Researcher: How does a minibinder grip a surface where positively charged arginines lie among hydrophobic and aromatic side chains? The target is a DUF1090 domain-containing protein from unclassified Betaproteobacteria.

Target sequence: MRAASWGLALALACLPASAMTPEGREFLEIARRLEPVHCDKRKLRREIALAEAERRHDAAQAARARFDALGRKPETARLEARLAQLERRISDGKGGVRDPEDLEAISLQQRQAFYRCE

Starting binder: MKKLKALAKKLKNKKVIEAINKLIELIENGEEYLFEESILDILKEIEEILKFSAEEKAFVRAAVEEFFDENPNPSKEELEEFVKILIDIIDKKE

Modeller: Every structure and outcome here is a computed estimate, with no experimental test behind it. Each round makes one mutation in the template, the best binder so far, and is judged against it.

Researcher: Binder Glu66, in helix 4, forms a salt bridge with target Arg42 and rests against target Arg45. What does p.Glu66Val do?

Modeller: It ranks lower, so Glu66 stays. The variant cannot be placed reliably, probably because short, neutral valine cannot replace the charge pairing.

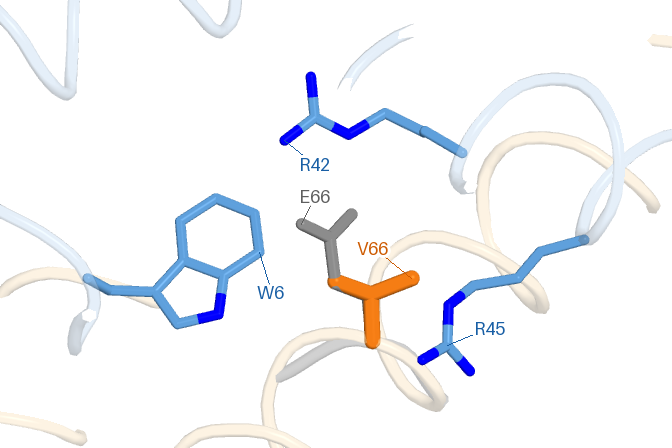
The p.Glu66Val variant is overlaid on the template's pose, with the old side chain gray, the new one orange, and target Trp6, Arg42 and Arg45 blue. In every panel, a dashed line is a polar contact in that particular model; the text follows the consensus of the predictions, so the two can differ.

Researcher: In helix 5, binder Glu77 grazes target Lys94. What about p.Glu77Asp?

Modeller: The prediction is about level, and the template stands. The shorter aspartate has no stable contact, suggesting the original one matters little.

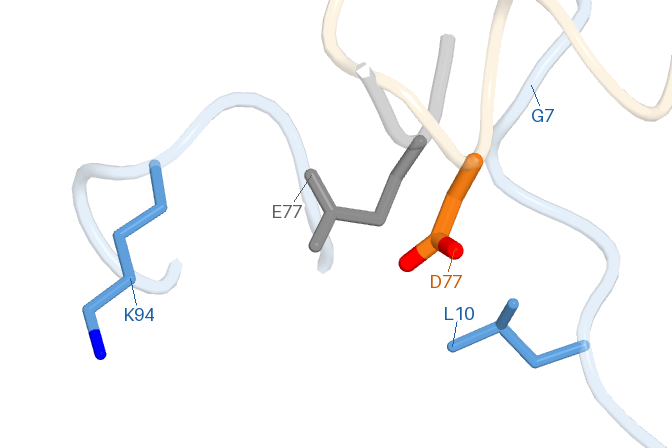
The p.Glu77Asp site is shown with target Gly7, Leu10 and Lys94.

Researcher: Binder Phe59, in helix 4, lies against target Arg46 and Phe114. How does p.Phe59Tyr fare?

Modeller: It comes out ahead in the prediction and becomes the template. Tyrosine keeps both partners while the binder shifts position. A ring with a polar tip may suit this partly aromatic, partly charged spot, though the contacts alone don't explain the gain.

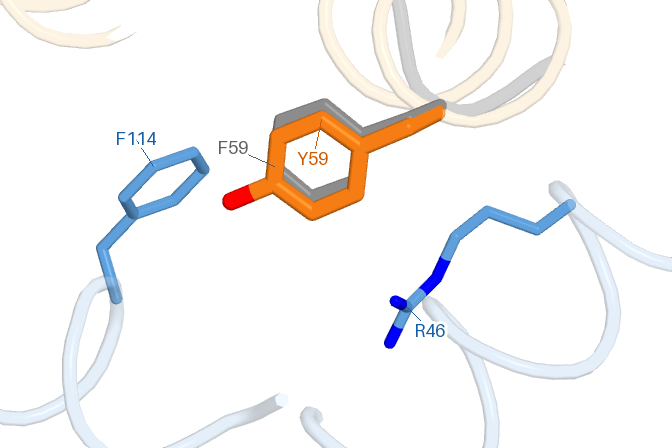
The p.Phe59Tyr mutation appears with target Arg46 and Phe114.

Researcher: And p.Glu78Lys, in helix 5, where the glutamate sits against Gly95 in a target loop?

Modeller: This is expected to be a stronger binder and is carried forward. Lysine only brushes target Gly95 and Val97, but binder Ser75 gains a backbone-to-backbone hydrogen bond with that glycine, so the benefit may be indirect.

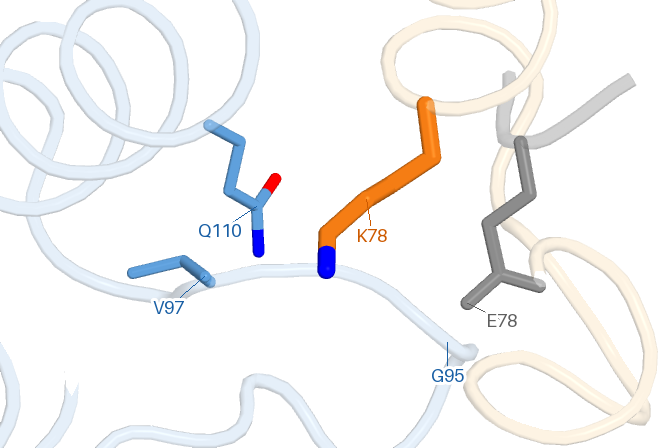
Target Gly95, Val97 and Gln110 are drawn around p.Glu78Lys.

Researcher: Binder Ala62, in helix 4, contacts target Arg45 and Arg46. What follows from p.Ala62Tyr?

Modeller: It ranks far lower and is dropped. No dependable binding arrangement emerges, presumably because the ring needs more room than these arginines leave.

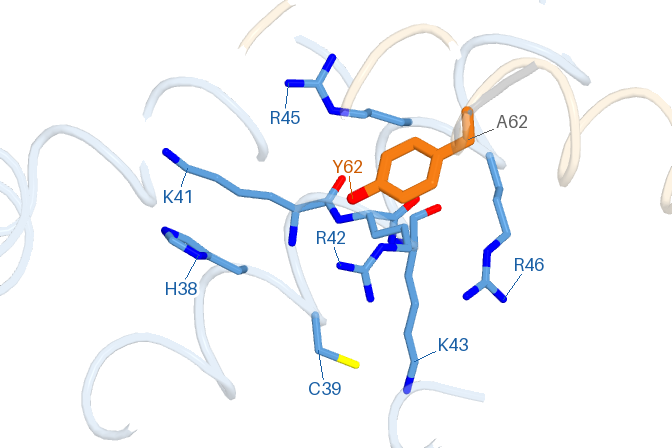
The p.Ala62Tyr variant is overlaid on the template's pose, near target Arg42, Arg45 and Arg46.

Researcher: Binder Glu25, in helix 2, has no lasting contact with the target. What about p.Glu25Lys?

Modeller: That underperforms in silico, so Glu25 remains. Lysine finds no steady partner either, and the bond between binder Ser75 and target Gly95 disappears. Local contacts don't explain this distant effect.

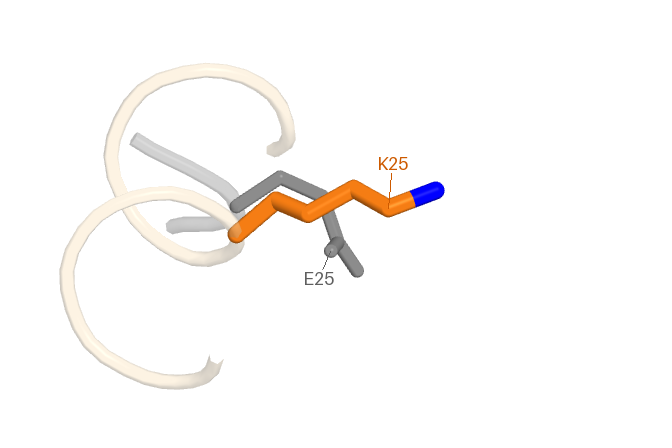
The p.Glu25Lys site is shown, with no target residue close enough to draw.

Researcher: Back in helix 4, binder Glu65 just reaches target Arg45. How does p.Glu65Gln compare?

Modeller: It comes out behind in the prediction and is set aside. Glutamine keeps the same faint touch, so the contacts leave the loss unexplained.

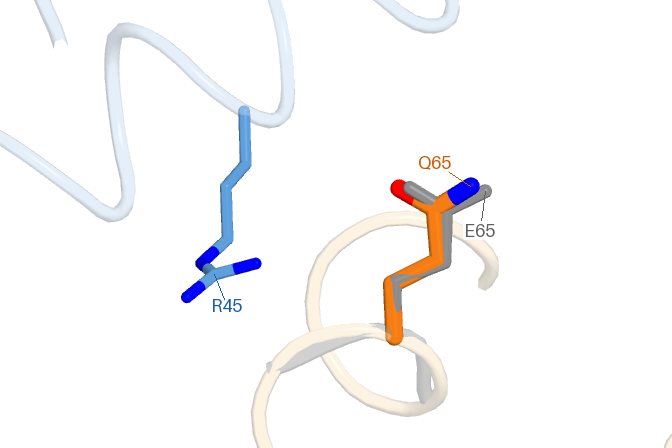
The p.Glu65Gln mutation appears beside target Arg45.

Researcher: Binder Ile85, in helix 5, leans on target Arg111 and Phe114. What happens with p.Ile85Glu?

Modeller: A much weaker binder is expected, and isoleucine stays. The variant's placement is uncertain. A carboxylate is costly to shield from water and probably a poor replacement for hydrocarbon against the phenyl ring, even with arginine nearby.

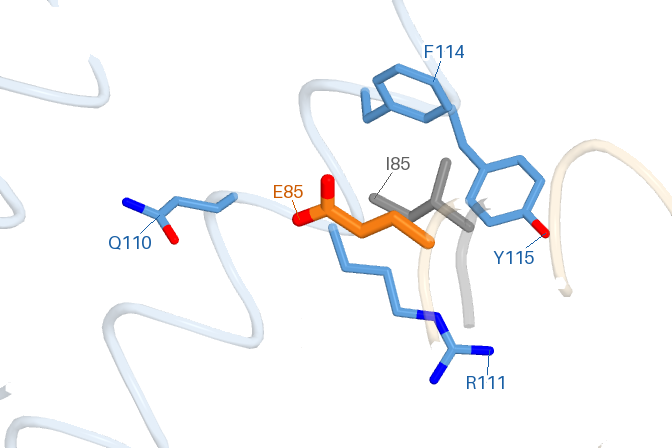
Target Gln110, Arg111, Phe114 and Tyr115 are drawn around p.Ile85Glu.

Researcher: What about p.Ser75Ala, at the binder loop residue whose backbone bonds to target Gly95?

Modeller: It ranks about the same, leaving the template unchanged. The bond survives, and binder Lys78 picks up contact with target Gly96. A backbone interaction plausibly has no need of serine's hydroxyl.

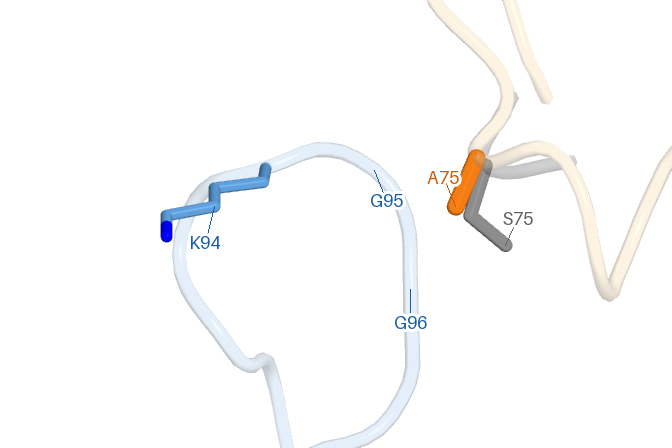
The p.Ser75Ala site is shown with target Lys94, Gly95 and Gly96.

Researcher: Binder Ala58, in helix 4, meets target Ala49 and Leu50. How does p.Ala58Leu do?

Modeller: It falls far behind in the prediction and is discarded. The complex has no trustworthy geometry. Leucine matches the hydrophobic chemistry, so its bulk is the likelier problem.

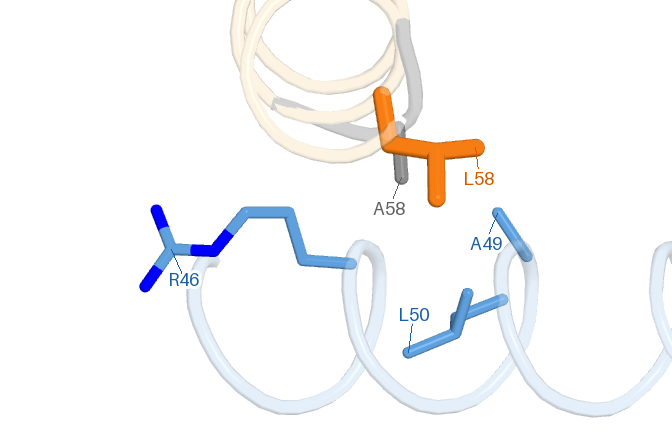
The p.Ala58Leu mutation appears with target Arg46, Ala49 and Leu50.

Researcher: In helix 5, binder Lys84 sits near target Arg111, which is also positive. And p.Lys84Glu?

Modeller: It outperforms the template in silico and replaces it. Glutamate forms a salt bridge with that arginine, likely turning repulsion into attraction. Elsewhere, binder Ala58 and Ser75 settle against target Arg46 and Gly95 respectively, and binder Lys78 hydrogen-bonds to target Gln110.

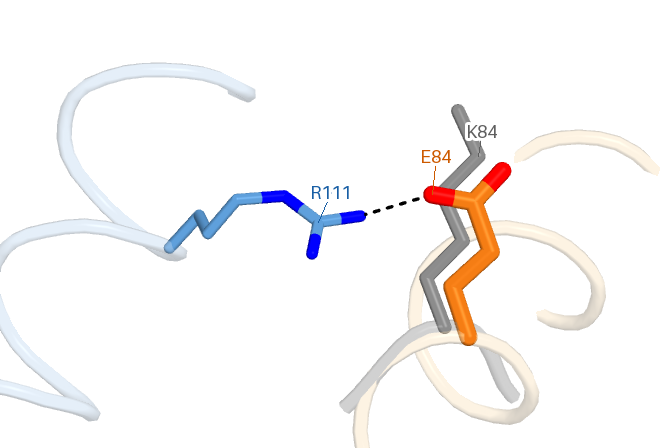
Target Arg111 is drawn beside p.Lys84Glu.

Researcher: Returning to binder Glu65 and its light touch on target Arg45, what does p.Glu65Trp do?

Modeller: The ranking hardly moves, so glutamate stays. Tryptophan spreads across target Arg45, Ile48 and Arg64, but binder Ala58 loses target Arg46 and binder Arg61 loses target Ala49. Those changes may cancel. Since tryptophan, like glutamine, is neutral, a negative charge seems not to be essential here.

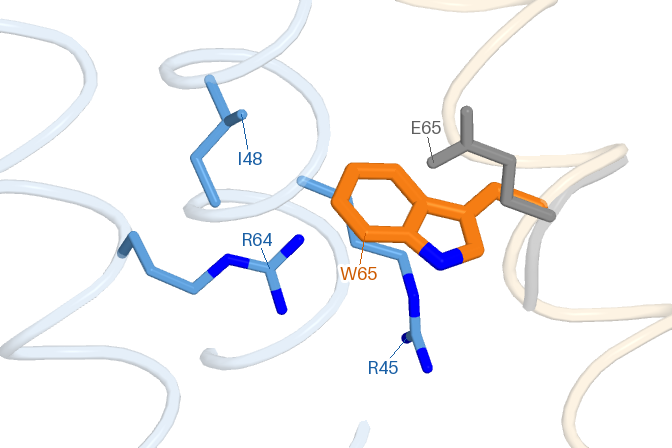
The p.Glu65Trp site is shown with target Arg45, Ile48 and Arg64.

Researcher: Binder Glu77 now skims target Leu103. What about p.Glu77Lys?

Modeller: It roughly ties in silico and is not kept. Like aspartate, lysine makes no persistent contact, so this position appears indifferent to the sign of its charge.

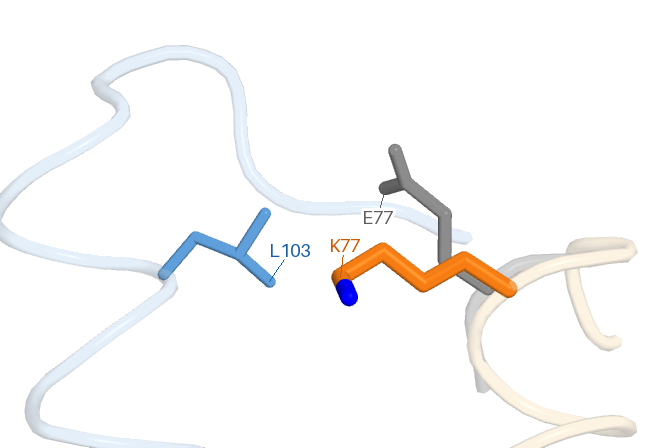
The p.Glu77Lys mutation appears with target Leu103.

Researcher: Binder Glu70, in helix 4, has marginal contact with target His38 and Glu87. How does p.Glu70Leu fare?

Modeller: Predicted binding is much the same, and the template holds. Leucine meets both residues just as lightly, perhaps too lightly for its chemistry to count.

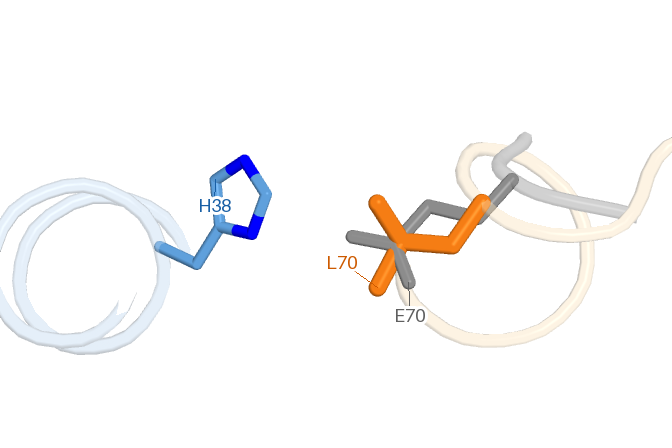
Target His38 is drawn near p.Glu70Leu.

Researcher: What about p.Ala62Gln, replacing the alanine against target Arg45 and Arg46?

Modeller: It underperforms heavily in silico, so alanine remains. Again the binder has no reliable placement. With flexible glutamine and aromatic tyrosine both disfavored, limited space is the simplest inference.

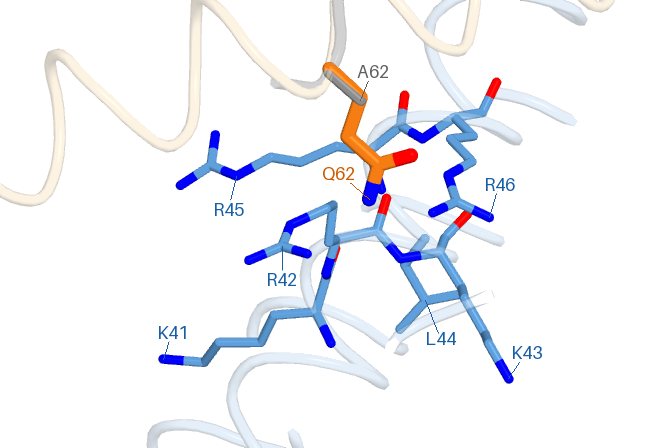
The p.Ala62Gln variant is overlaid on the template's pose, near target Arg42, Arg45 and Arg46.

Researcher: Binder Asp88, in helix 5, rests against target Tyr115 and hydrogen-bonds to it. What does p.Asp88Glu change?

Modeller: It comes out about even in the prediction and is not adopted. Glutamate keeps the hydrogen bond and adds a salt bridge to target Arg111, while binder Ile89 gains target Phe114. However, the packing against target Tyr115 goes, and binder Ala58 loses target Ala49, possibly offsetting those gains.

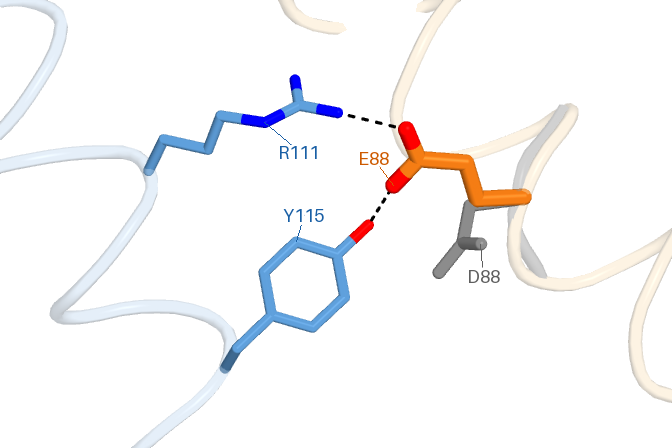
The p.Asp88Glu site is shown with target Arg111 and Tyr115.

Researcher: Binder Ala58 now touches target Arg46, Ala49 and Leu50. How does p.Ala58Glu compare?

Modeller: It ranks far lower and is rejected. No convincing bound arrangement appears, despite the neighboring arginine. Taken with leucine, this suggests that size matters more here than chemical matching.

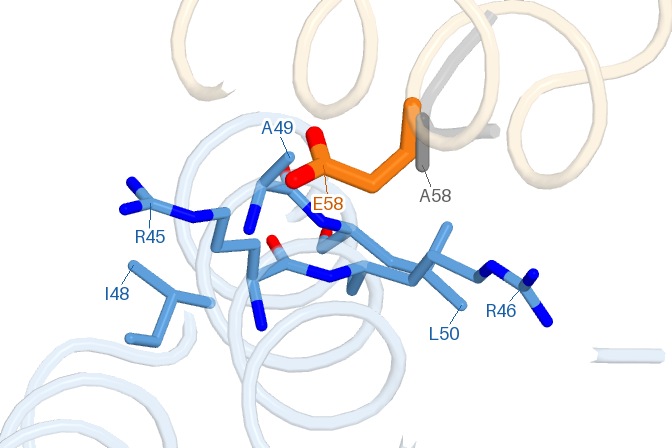
The p.Ala58Glu variant is overlaid on the template's pose, near target Arg46, Ala49 and Leu50.

Researcher: Which design ranks highest overall?

Modeller: The one carrying p.Phe59Tyr, p.Glu78Lys and p.Lys84Glu. It ranks far above the start, with a confidently predicted interface.

Final sequence: MKKLKALAKKLKNKKVIEAINKLIELIENGEEYLFEESILDILKEIEEILKFSAEEKAYVRAAVEEFFDENPNPSKEKLEEFVEILIDIIDKKE

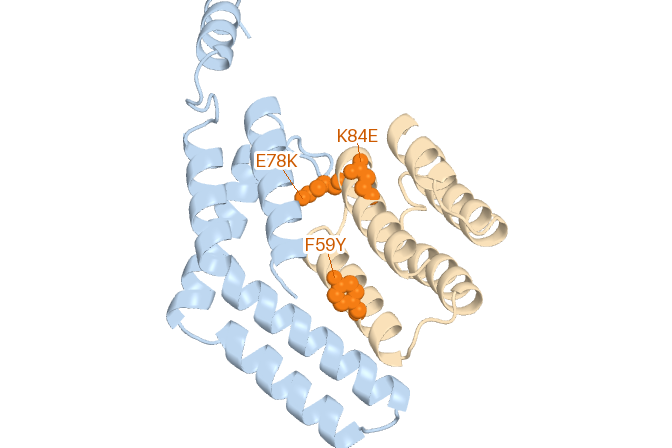
The final complex shows the target in pale blue and the binder in pale orange, with binder Tyr59, Lys78 and Glu84 as orange spheres.

Researcher: What does this target want from a binder?

Modeller: The predictions favor a close fit by binder helices 4 and 5. That means small side chains at binder positions 58 and 62, tyrosine at 59 against target Arg46 and Phe114, and a hydrophobic residue at 85 against the same phenylalanine.

Around these, they favor acids facing arginines: binder Glu66 with target Arg42, and binder Glu84 with target Arg111. They also prefer lysine to glutamate at binder position 78, alongside the backbone bond from binder position 75 to target Gly95. Either acid at binder position 88 serves target Tyr115. Binder Asp69 pairs with target Arg45 and binder Glu81 with target Ser107, though no round tests either.

The modelled results argue against enlarging binder Ala58 or Ala62, putting an acid at 85, or swapping the acid at 66 for valine. They also disfavor lysine at 25 and glutamine at 65, for less clear reasons. The mutations tried at peripheral binder positions 70 and 77 change little, and new contacts may bring no predicted gain when existing ones are lost.